The target was large ribosomal subunit protein uL24 from Sulfurovum sp.

Target sequence: MATKFKIKKGDQVMVIAGDDKGKTGEVLQVLPKKEAVIVAGCKMAKKAIKPSEQNKEGGFANAEMPIHISNVKKVEA

Starting nanobody (both chains numbered sequentially): QLQLVESGGGLVQAGGSMRLSCAASRNIEDYQVGWHRQAPGKQRELVAKIISSYIEYADSVKGRFTISRDNTKNTVYLQMNSLKVEDTAVYYCAALEYEDIKSYWGQGTQVTVSS

Predicted starting complex, target first:
């Protein structure tokens, strides 16, 4: 069933765990099935994928990756 | 499974304009989509990205390039204005699917800006 979040697209949140602890950003997208959010500027993918004729993919540079809702908190701006 | 096909590249004079298209084989509304470019001898770099309604540009193209999309056509565009010789590169469309954490890349389209 769909999970209802208290965090919504457009909210300002702070990352409270992991390598980005203390960073704040706007919620760009909510992923209910993963119980996660996409936060601007947070949990950035490491490196550009080399182009490949074989459809080989590494990472997706400058992409925000999902952050579980337990690792963010809404901030009052 | 998801296919991305870039088009619209070619030769253009400096100061000119060009629009690139990235046609997806299915709906990519919920994906992070970006345009990347790679000039000869350089690393691939992000040019512009769009996540839902959030848009970000590389500093080198701000004010000159505009990313947009038409979800009814599963297509993302890059409007490039005031083109410079240094914009010469192969431009790639890339999409990140969040549910499975999969990335997809097109084969690229060449943009050549002549002085």
């Amino acid at each position: 069933m769909a999970t209802k979040f208290k965090i919504k697209k457009g909210d300002q949140v702070m990352v409270i765990a992991g390598d980005d602890k203390g960073k704040t950003g706007e919620v760009l997208q909510v992923l209910p099935k993963k119980e996660a959010v996409i936060v601007a500027g947070c949990k950035m993918a490491k490196k550009a994928i080399k182009p490949s004729e074989q459809n080989k993919e590494g990472g997706f540079a400058n992409a925000e990756m999902p952050i579980h809702i337990s690792n963010v908190k809404k901030v009052e701006a | 499974q998801l296919q991305l096909v870039e088009s619209g590249g070619g030769l253009v004079q400096a100061g000119g304009s060009m629009r690139l298209s990235c046609a997806a084989s299915r709906n990519i509304e919920d994906y992070q989509v970006g345009w990347h470019r790679q000039a000869p001898g350089k690393q691939r770099e992000l040019v512009a990205k769009i996540i839902s309604s959030y848009i970000e540009y590389a500093d080198s193209v701000k004010g000159r390039f505009t990313i947009s999309r038409d979800n009814t056509k599963n297509t993302v565009y890059l409007q490039m204005n005031s083109l410079k010789v240094e914009d010469t590169a192969v431009y790639y469309c890339a999409a990140l699917e969040y549910e499975d954490i999969k990335s997809y890349w097109g084969q690229g389209t060449q943009v050549t800006v002549s002085s």

All structures and binding effects described here were predicted by computation, and none was measured experimentally.

Glu99Tyr+Ser103His in the binder's CDR3 was expected to leave affinity for the target about the same. Tyr99 kept the backbone hydrogen bond to target Lys34 and added packing against Leu31, Lys33 and Lys34, while His103, like the serine, lay against target Phe60. Binder Tyr98 lost its hydrogen bond to the target Glu64 backbone, perhaps offsetting the added packing. The starting design remained the parent.

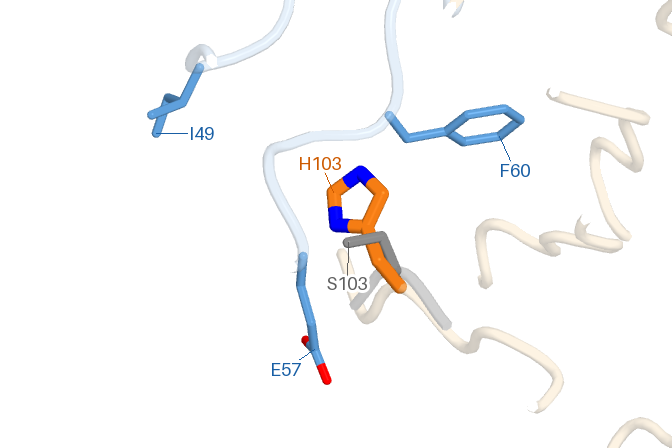
Ser103His is shown near target Ile49, Glu57 and Phe60, with the old side chain gray, the new one orange and target residues blue. Throughout, dashed lines are the polar contacts of just the one model drawn; the text follows the consensus of the predictions, so the two can differ.

With Tyr54Asp+Tyr98Ile+Tyr104Asn in place, the binder was predicted to bind far more loosely, and it could not be positioned reliably. In the parent, Tyr54 of CDR2 covered target Leu28, Tyr98 rested against target Leu31, Ile38 and Pro66, and Tyr104 only grazed the target. Stripping aromatic rings from these nonpolar surfaces probably caused the decline.

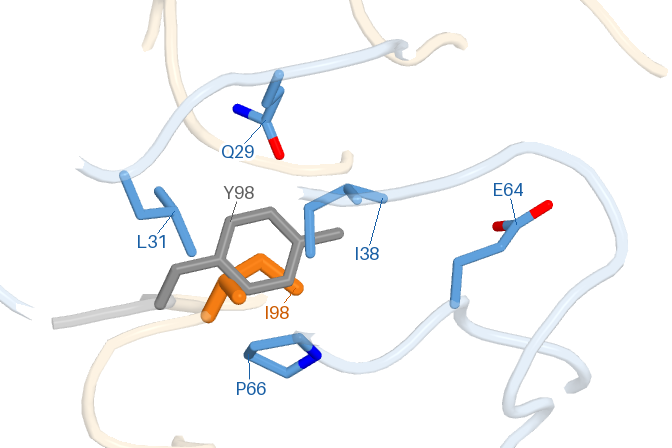
Tyr98Ile is shown with target Leu31, Ile38, Glu64 and Pro66.

The binder bearing Asp100Glu+Ile101Met+Lys102Arg was predicted to engage the target more tightly than the parent did, and became the new parent. Within CDR3, Met101 preserved packing against target Met65 and Pro66, and Arg102 reached target Ser52, whereas the lysine had no stable partner. Position 100 remained unengaged. Binder Ile51 and Ser52 also gained contacts with target Ile38 and Leu28, respectively, suggesting a closer overall fit.

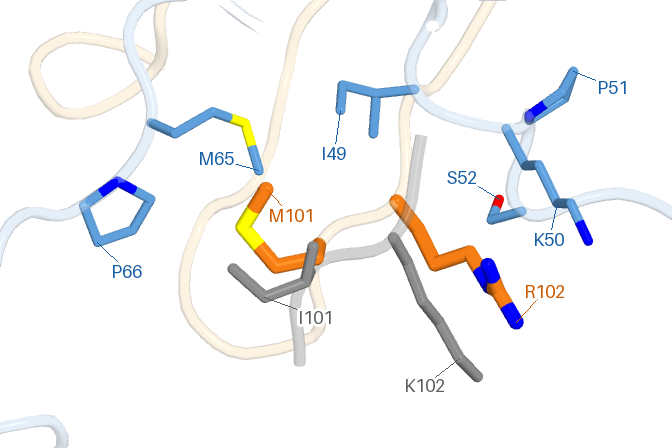
Ile101Met+Lys102Arg is shown with target Ser52, Met65 and Pro66.

Ser53Thr+Ala95Val+Tyr104Thr was expected to lower affinity and was not kept. Binder positions 53 and 95 made marginal contact at most, but Thr104 lost the tyrosine's packing against target Ser52. Neighboring binder Ser103 lost hydrogen bonds to the target backbone at Ile49 and Lys50, so the ring may have helped hold CDR3 against this loop.

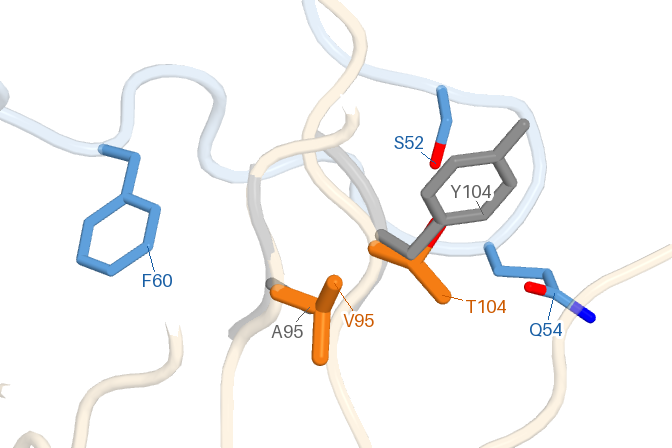
Ala95Val+Tyr104Thr is shown with target Ser52, Gln54 and Phe60.

Once Lys49Gly+Tyr104Asn was introduced, predicted binding became far looser, with no dependable model of the complex. Lys49 in CDR2 had formed a salt bridge with target Glu64 and a hydrogen bond to the target Asn62 backbone. Glycine, lacking a side chain, could supply neither, although removal of the binder's Tyr104 ring may also have contributed.

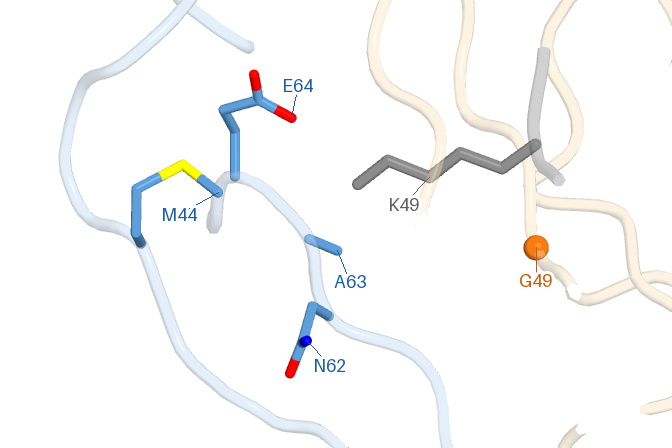
Lys49Gly is shown with target Asn62, Ala63 and Glu64.

The Ile51Leu+Ser52Arg variant was computed to engage the target more tightly than the parent and was carried forward. In CDR2, Leu51 retained contact with target Leu28 but not Ile38. Arg52 exchanged the serine's hydrogen bond to target Lys9 for packing against that residue and a bond to the target Leu28 backbone. Binder Gln32 also gained a hydrogen bond to target Glu64. These gains apparently outweighed placing the arginine near another positive charge.

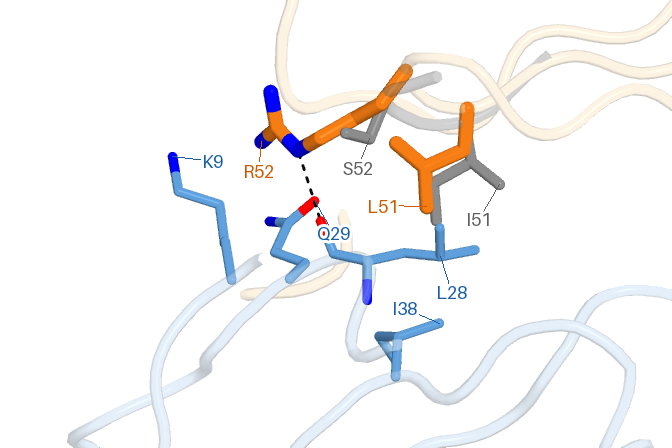
Ile51Leu+Ser52Arg is shown with target Lys9, Leu28 and Ile38.

Leu96Ile+Glu97Asp was expected to raise affinity, and both replacements were retained. Leu96 in CDR3 had contacted target Phe60, and the β-branched isoleucine touched target Ile49 as well, plausibly fitting this hydrophobic pair better. Neither acidic residue at position 97 made lasting contact. Elsewhere, binder Asp30 gained a salt bridge to target Lys9, and framework Leu46 met target Phe60.

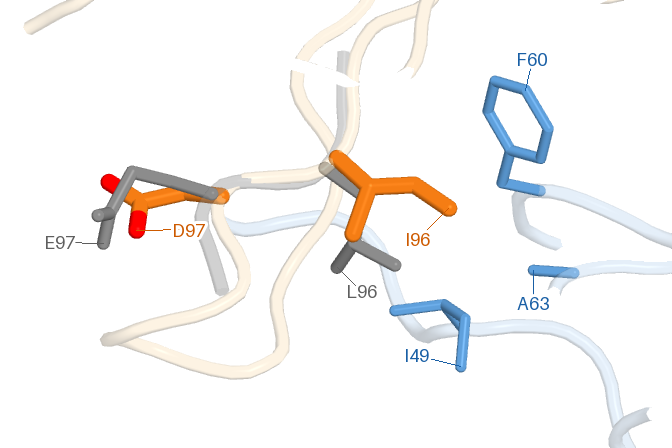
Leu96Ile+Glu97Asp is shown with target Ile49, Phe60 and Ala63.

With Ser103Asp+Tyr104Leu, the binder was predicted to hold the target far more loosely. Binder Ser103 had used its hydroxyl and main chain to bond with the target backbone at Ile49, Lys50 and Ser52. Asp103 bonded to target Gly59 instead, and Leu104 lost the tyrosine's contact with target Ser52. A carboxylate, unable to donate hydrogen bonds, probably substituted poorly for the hydroxyl.

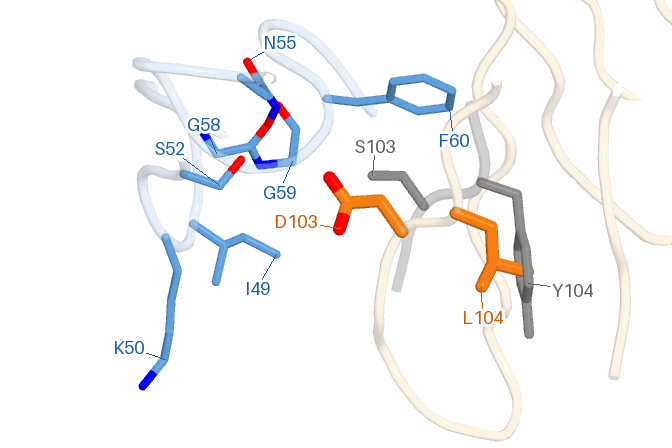
Ser103Asp+Tyr104Leu is shown with target Ile49, Lys50, Ser52 and Gly59.

The binder carrying Gln32Trp+Tyr98Asn was predicted to engage the target far less tightly than the parent, and its placement was uncertain. Gln32 in CDR1 had touched target Phe60 and bonded to target Glu64. Tryptophan may have been too bulky there, while Asn98 was probably too short and polar to cover target Leu31, Ile38 and Pro66.

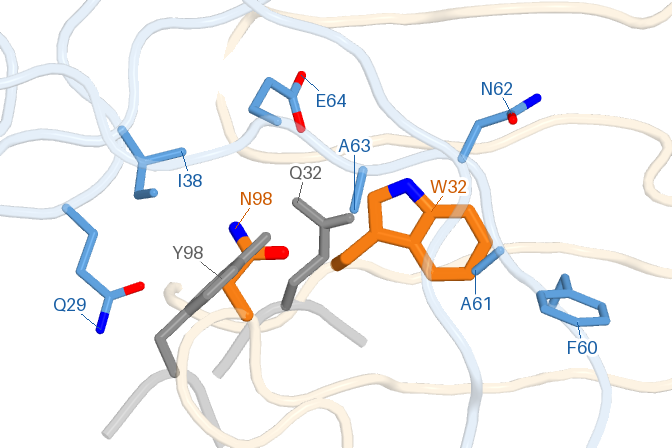
Gln32Trp+Tyr98Asn is shown with target Ile38, Phe60 and Glu64.

Ser53His+Ile55Thr in CDR2 was expected to increase affinity, and this variant became the parent. Ser53 had only brushed target Glu26, whereas the longer histidine formed a hydrogen bond with it. Position 55 made no persistent contact before or after. The new bond and restored packing of binder Leu51 against target Ile38 may have outweighed loss of the salt bridge from binder Asp30 to target Lys9.

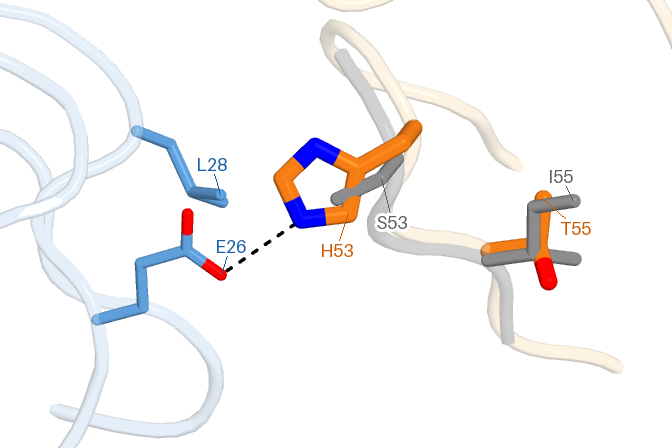
Ser53His+Ile55Thr is shown with target Glu26 and Leu28.

After introduction of Arg52Asn+Tyr98Gly, modelled binding was far weaker. Asn52 bonded to the target Leu28 backbone but gave up the arginine's packing against target Lys9. Gly98 scarcely reached the nonpolar patch that tyrosine had covered and lost the bond to the target Glu64 backbone, which was probably the greater cost.

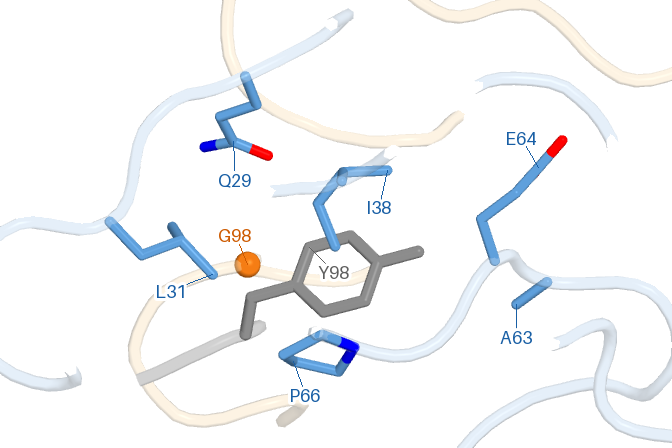
Tyr98Gly is shown with target Leu31, Ile38, Glu64 and Pro66.

The Ala94Trp+Ser103Asn variant was computed to engage the target much less tightly than the parent. Ala94 had sat against target Phe60, but Trp94 met target Ala63 instead. The binder shifted, and framework His36 and Leu46 also lost target Phe60, suggesting insufficient room for the indole. Asn103 traded the serine's hydrogen-bond network for a bond to the target Gly59 backbone.

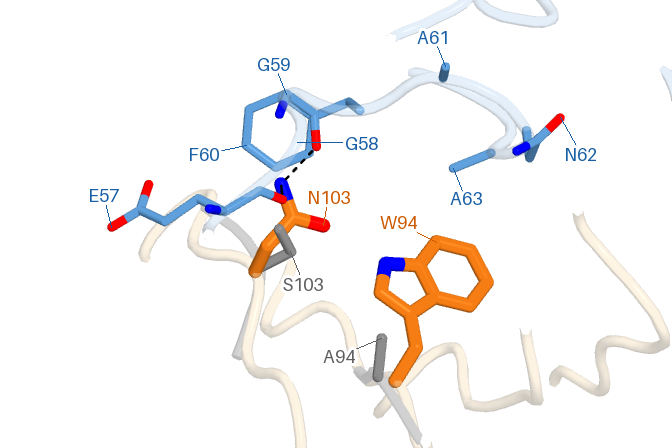
Ala94Trp+Ser103Asn is shown with target Gly59, Phe60 and Ala63.

Leu51Ile+His53Ser+Ile96Leu, which restored the starting residues at these positions, was expected to lower affinity. Ile51 lost contact with target Ile38, and Ser53 lost the bond to target Glu26. Leu96 still touched both target Ile49 and Phe60, so bridging them did not require isoleucine, although binder Leu46 and Lys49 no longer lay against that phenylalanine.

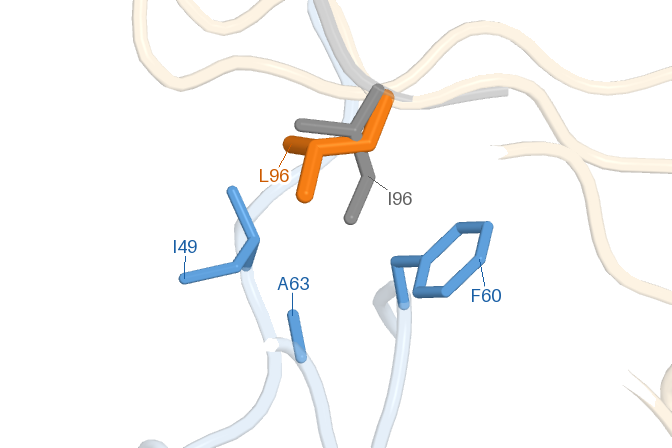
Ile96Leu is shown with target Ile49, Phe60 and Ala63.

With Tyr98His+Glu100Tyr in place, the binder was predicted to bind far more loosely. His98 kept contact with target Leu31, Ile38 and the Glu64 backbone and added a bond to Gln29, but no longer reached Pro66. Tyr100 found no stable partner where glutamate had grazed target Ser52, and binder Arg102 lost target Pro51. These modest changes did not fully explain so large a decline.

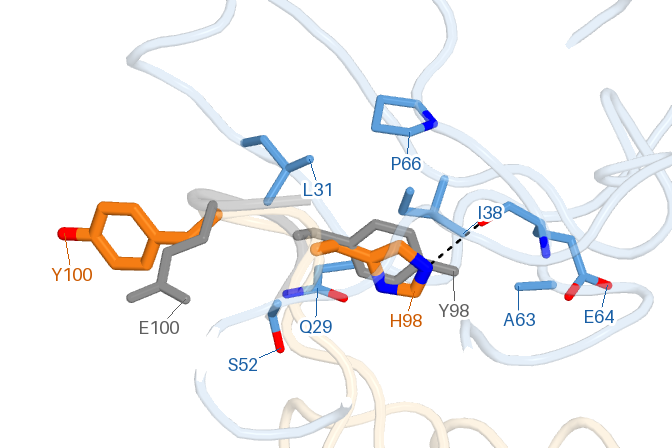
Tyr98His+Glu100Tyr is shown with target Gln29, Leu31, Ile38, Ser52 and Pro66.

The binder bearing Gly34Ile+Tyr98Leu+Tyr104Leu was predicted to engage the target far less tightly than the parent, and no reliable binding geometry emerged. Gly34 in CDR1 had been just within reach of target Phe60, which isoleucine may have crowded. The leucines, although hydrophobic, lacked the flat rings and hydroxyls of the tyrosines they replaced.

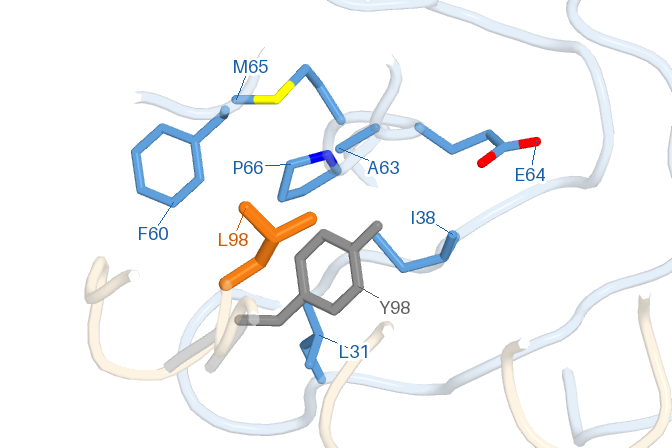
Tyr98Leu is shown with target Leu31, Ile38, Glu64 and Pro66.

Tyr98Val+Ser103Glu+Tyr104His was expected to reduce affinity sharply. Of the tyrosine's partners, Val98 retained only target Ile38. Glu103 lost the serine's bonds to the target backbone, and His104 lost target Ser52. The binder shifted, probably because two CDR3 anchors weakened together, and its Glu56 came close to the like-charged target Glu64.

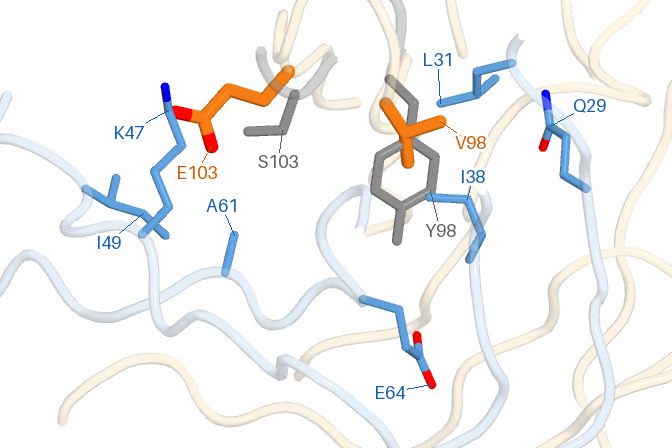
Tyr98Val+Ser103Glu is shown with target Leu31, Ile38, Ile49 and Glu64.

Once Gln32Met+Tyr98His was introduced, the binder was computed to bind more loosely. Met32 preserved packing against target Phe60 but lost the glutamine's bond to target Glu64, and His98 again missed target Pro66. New contacts, including a bond from binder Tyr54 to target Glu64, may have made the decline smaller than in the earlier His98 variant.

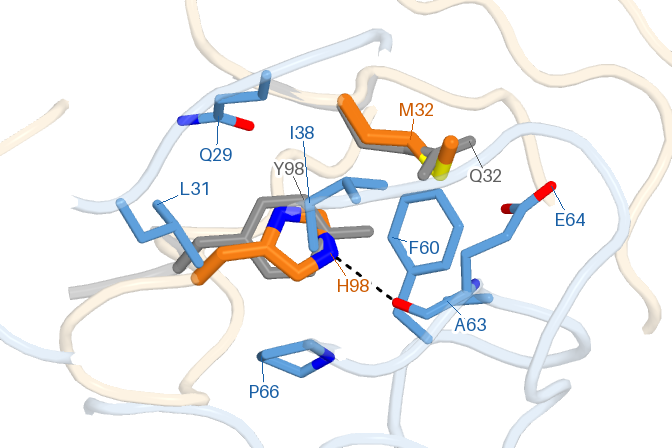
Gln32Met+Tyr98His is shown with target Phe60, Glu64 and Pro66.

The Ala95Leu+Arg102Pro variant was predicted to engage the target far less tightly than the parent and could not be placed with confidence. Arg102 had lain along target Lys50, Pro51 and Ser52, while Ala95 only skimmed target Phe60. Proline may have removed that packing and distorted the backbone beside binder Ser103, although the larger Leu95 could also have disturbed CDR3.

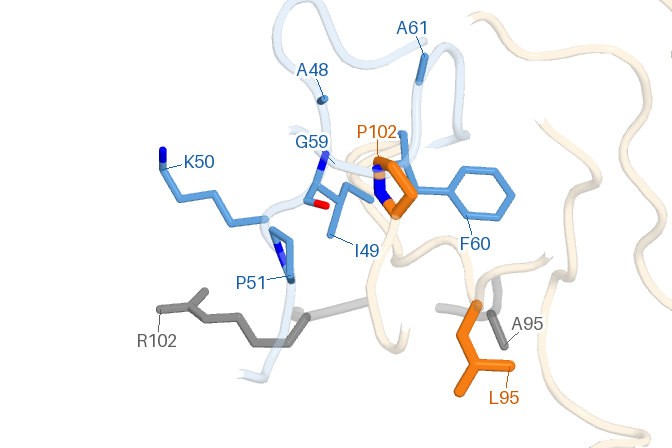
Ala95Leu+Arg102Pro is superimposed on the parent's pose, near target Lys50, Pro51 and Phe60.

The best design combined Asp100Glu+Ile101Met+Lys102Arg, Ile51Leu+Ser52Arg, Leu96Ile+Glu97Asp and Ser53His+Ile55Thr. It was predicted to bind far more tightly than the starting nanobody, through a confidently modelled interface.

Final sequence: QLQLVESGGGLVQAGGSMRLSCAASRNIEDYQVGWHRQAPGKQRELVAKILRHYTEYADSVKGRFTISRDNTKNTVYLQMNSLKVEDTAVYYCAAIDYEEMRSYWGQGTQVTVSS

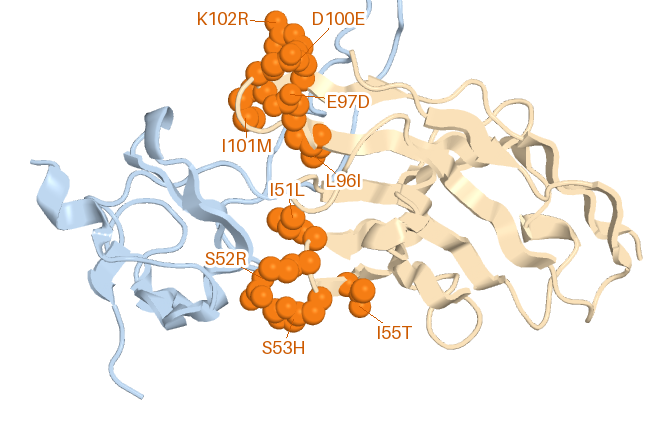
The final complex is shown with the target pale blue, the binder pale orange and side chains differing from the start as orange spheres.

Overall, the predictions favored a binder that covered two nonpolar regions. Target Phe60 was surrounded by binder Gln32, His36, Leu46, Ile96, Trp105 and a small Ala94. Target Leu28, Leu31, Ile38, Met65 and Pro66 were covered by aromatic Tyr54 and Tyr98 and nonpolar Leu51 and Met101 of the binder. Favored polar partners were binder Lys49 and Gln32 for target Glu64, and binder His53 for target Glu26. Along the target loop from Ile49 to Ser52, the models preferred a small, hydrogen-bonding Ser103 flanked by Arg102 and Tyr104. Because replacements were made in groups, individual contributions remained inferences. The predictions disfavored variants that removed binder Tyr98, Tyr104 or Lys49, added bulk at positions 34, 94 or 95, or placed proline at 102 or an acidic side chain at 103.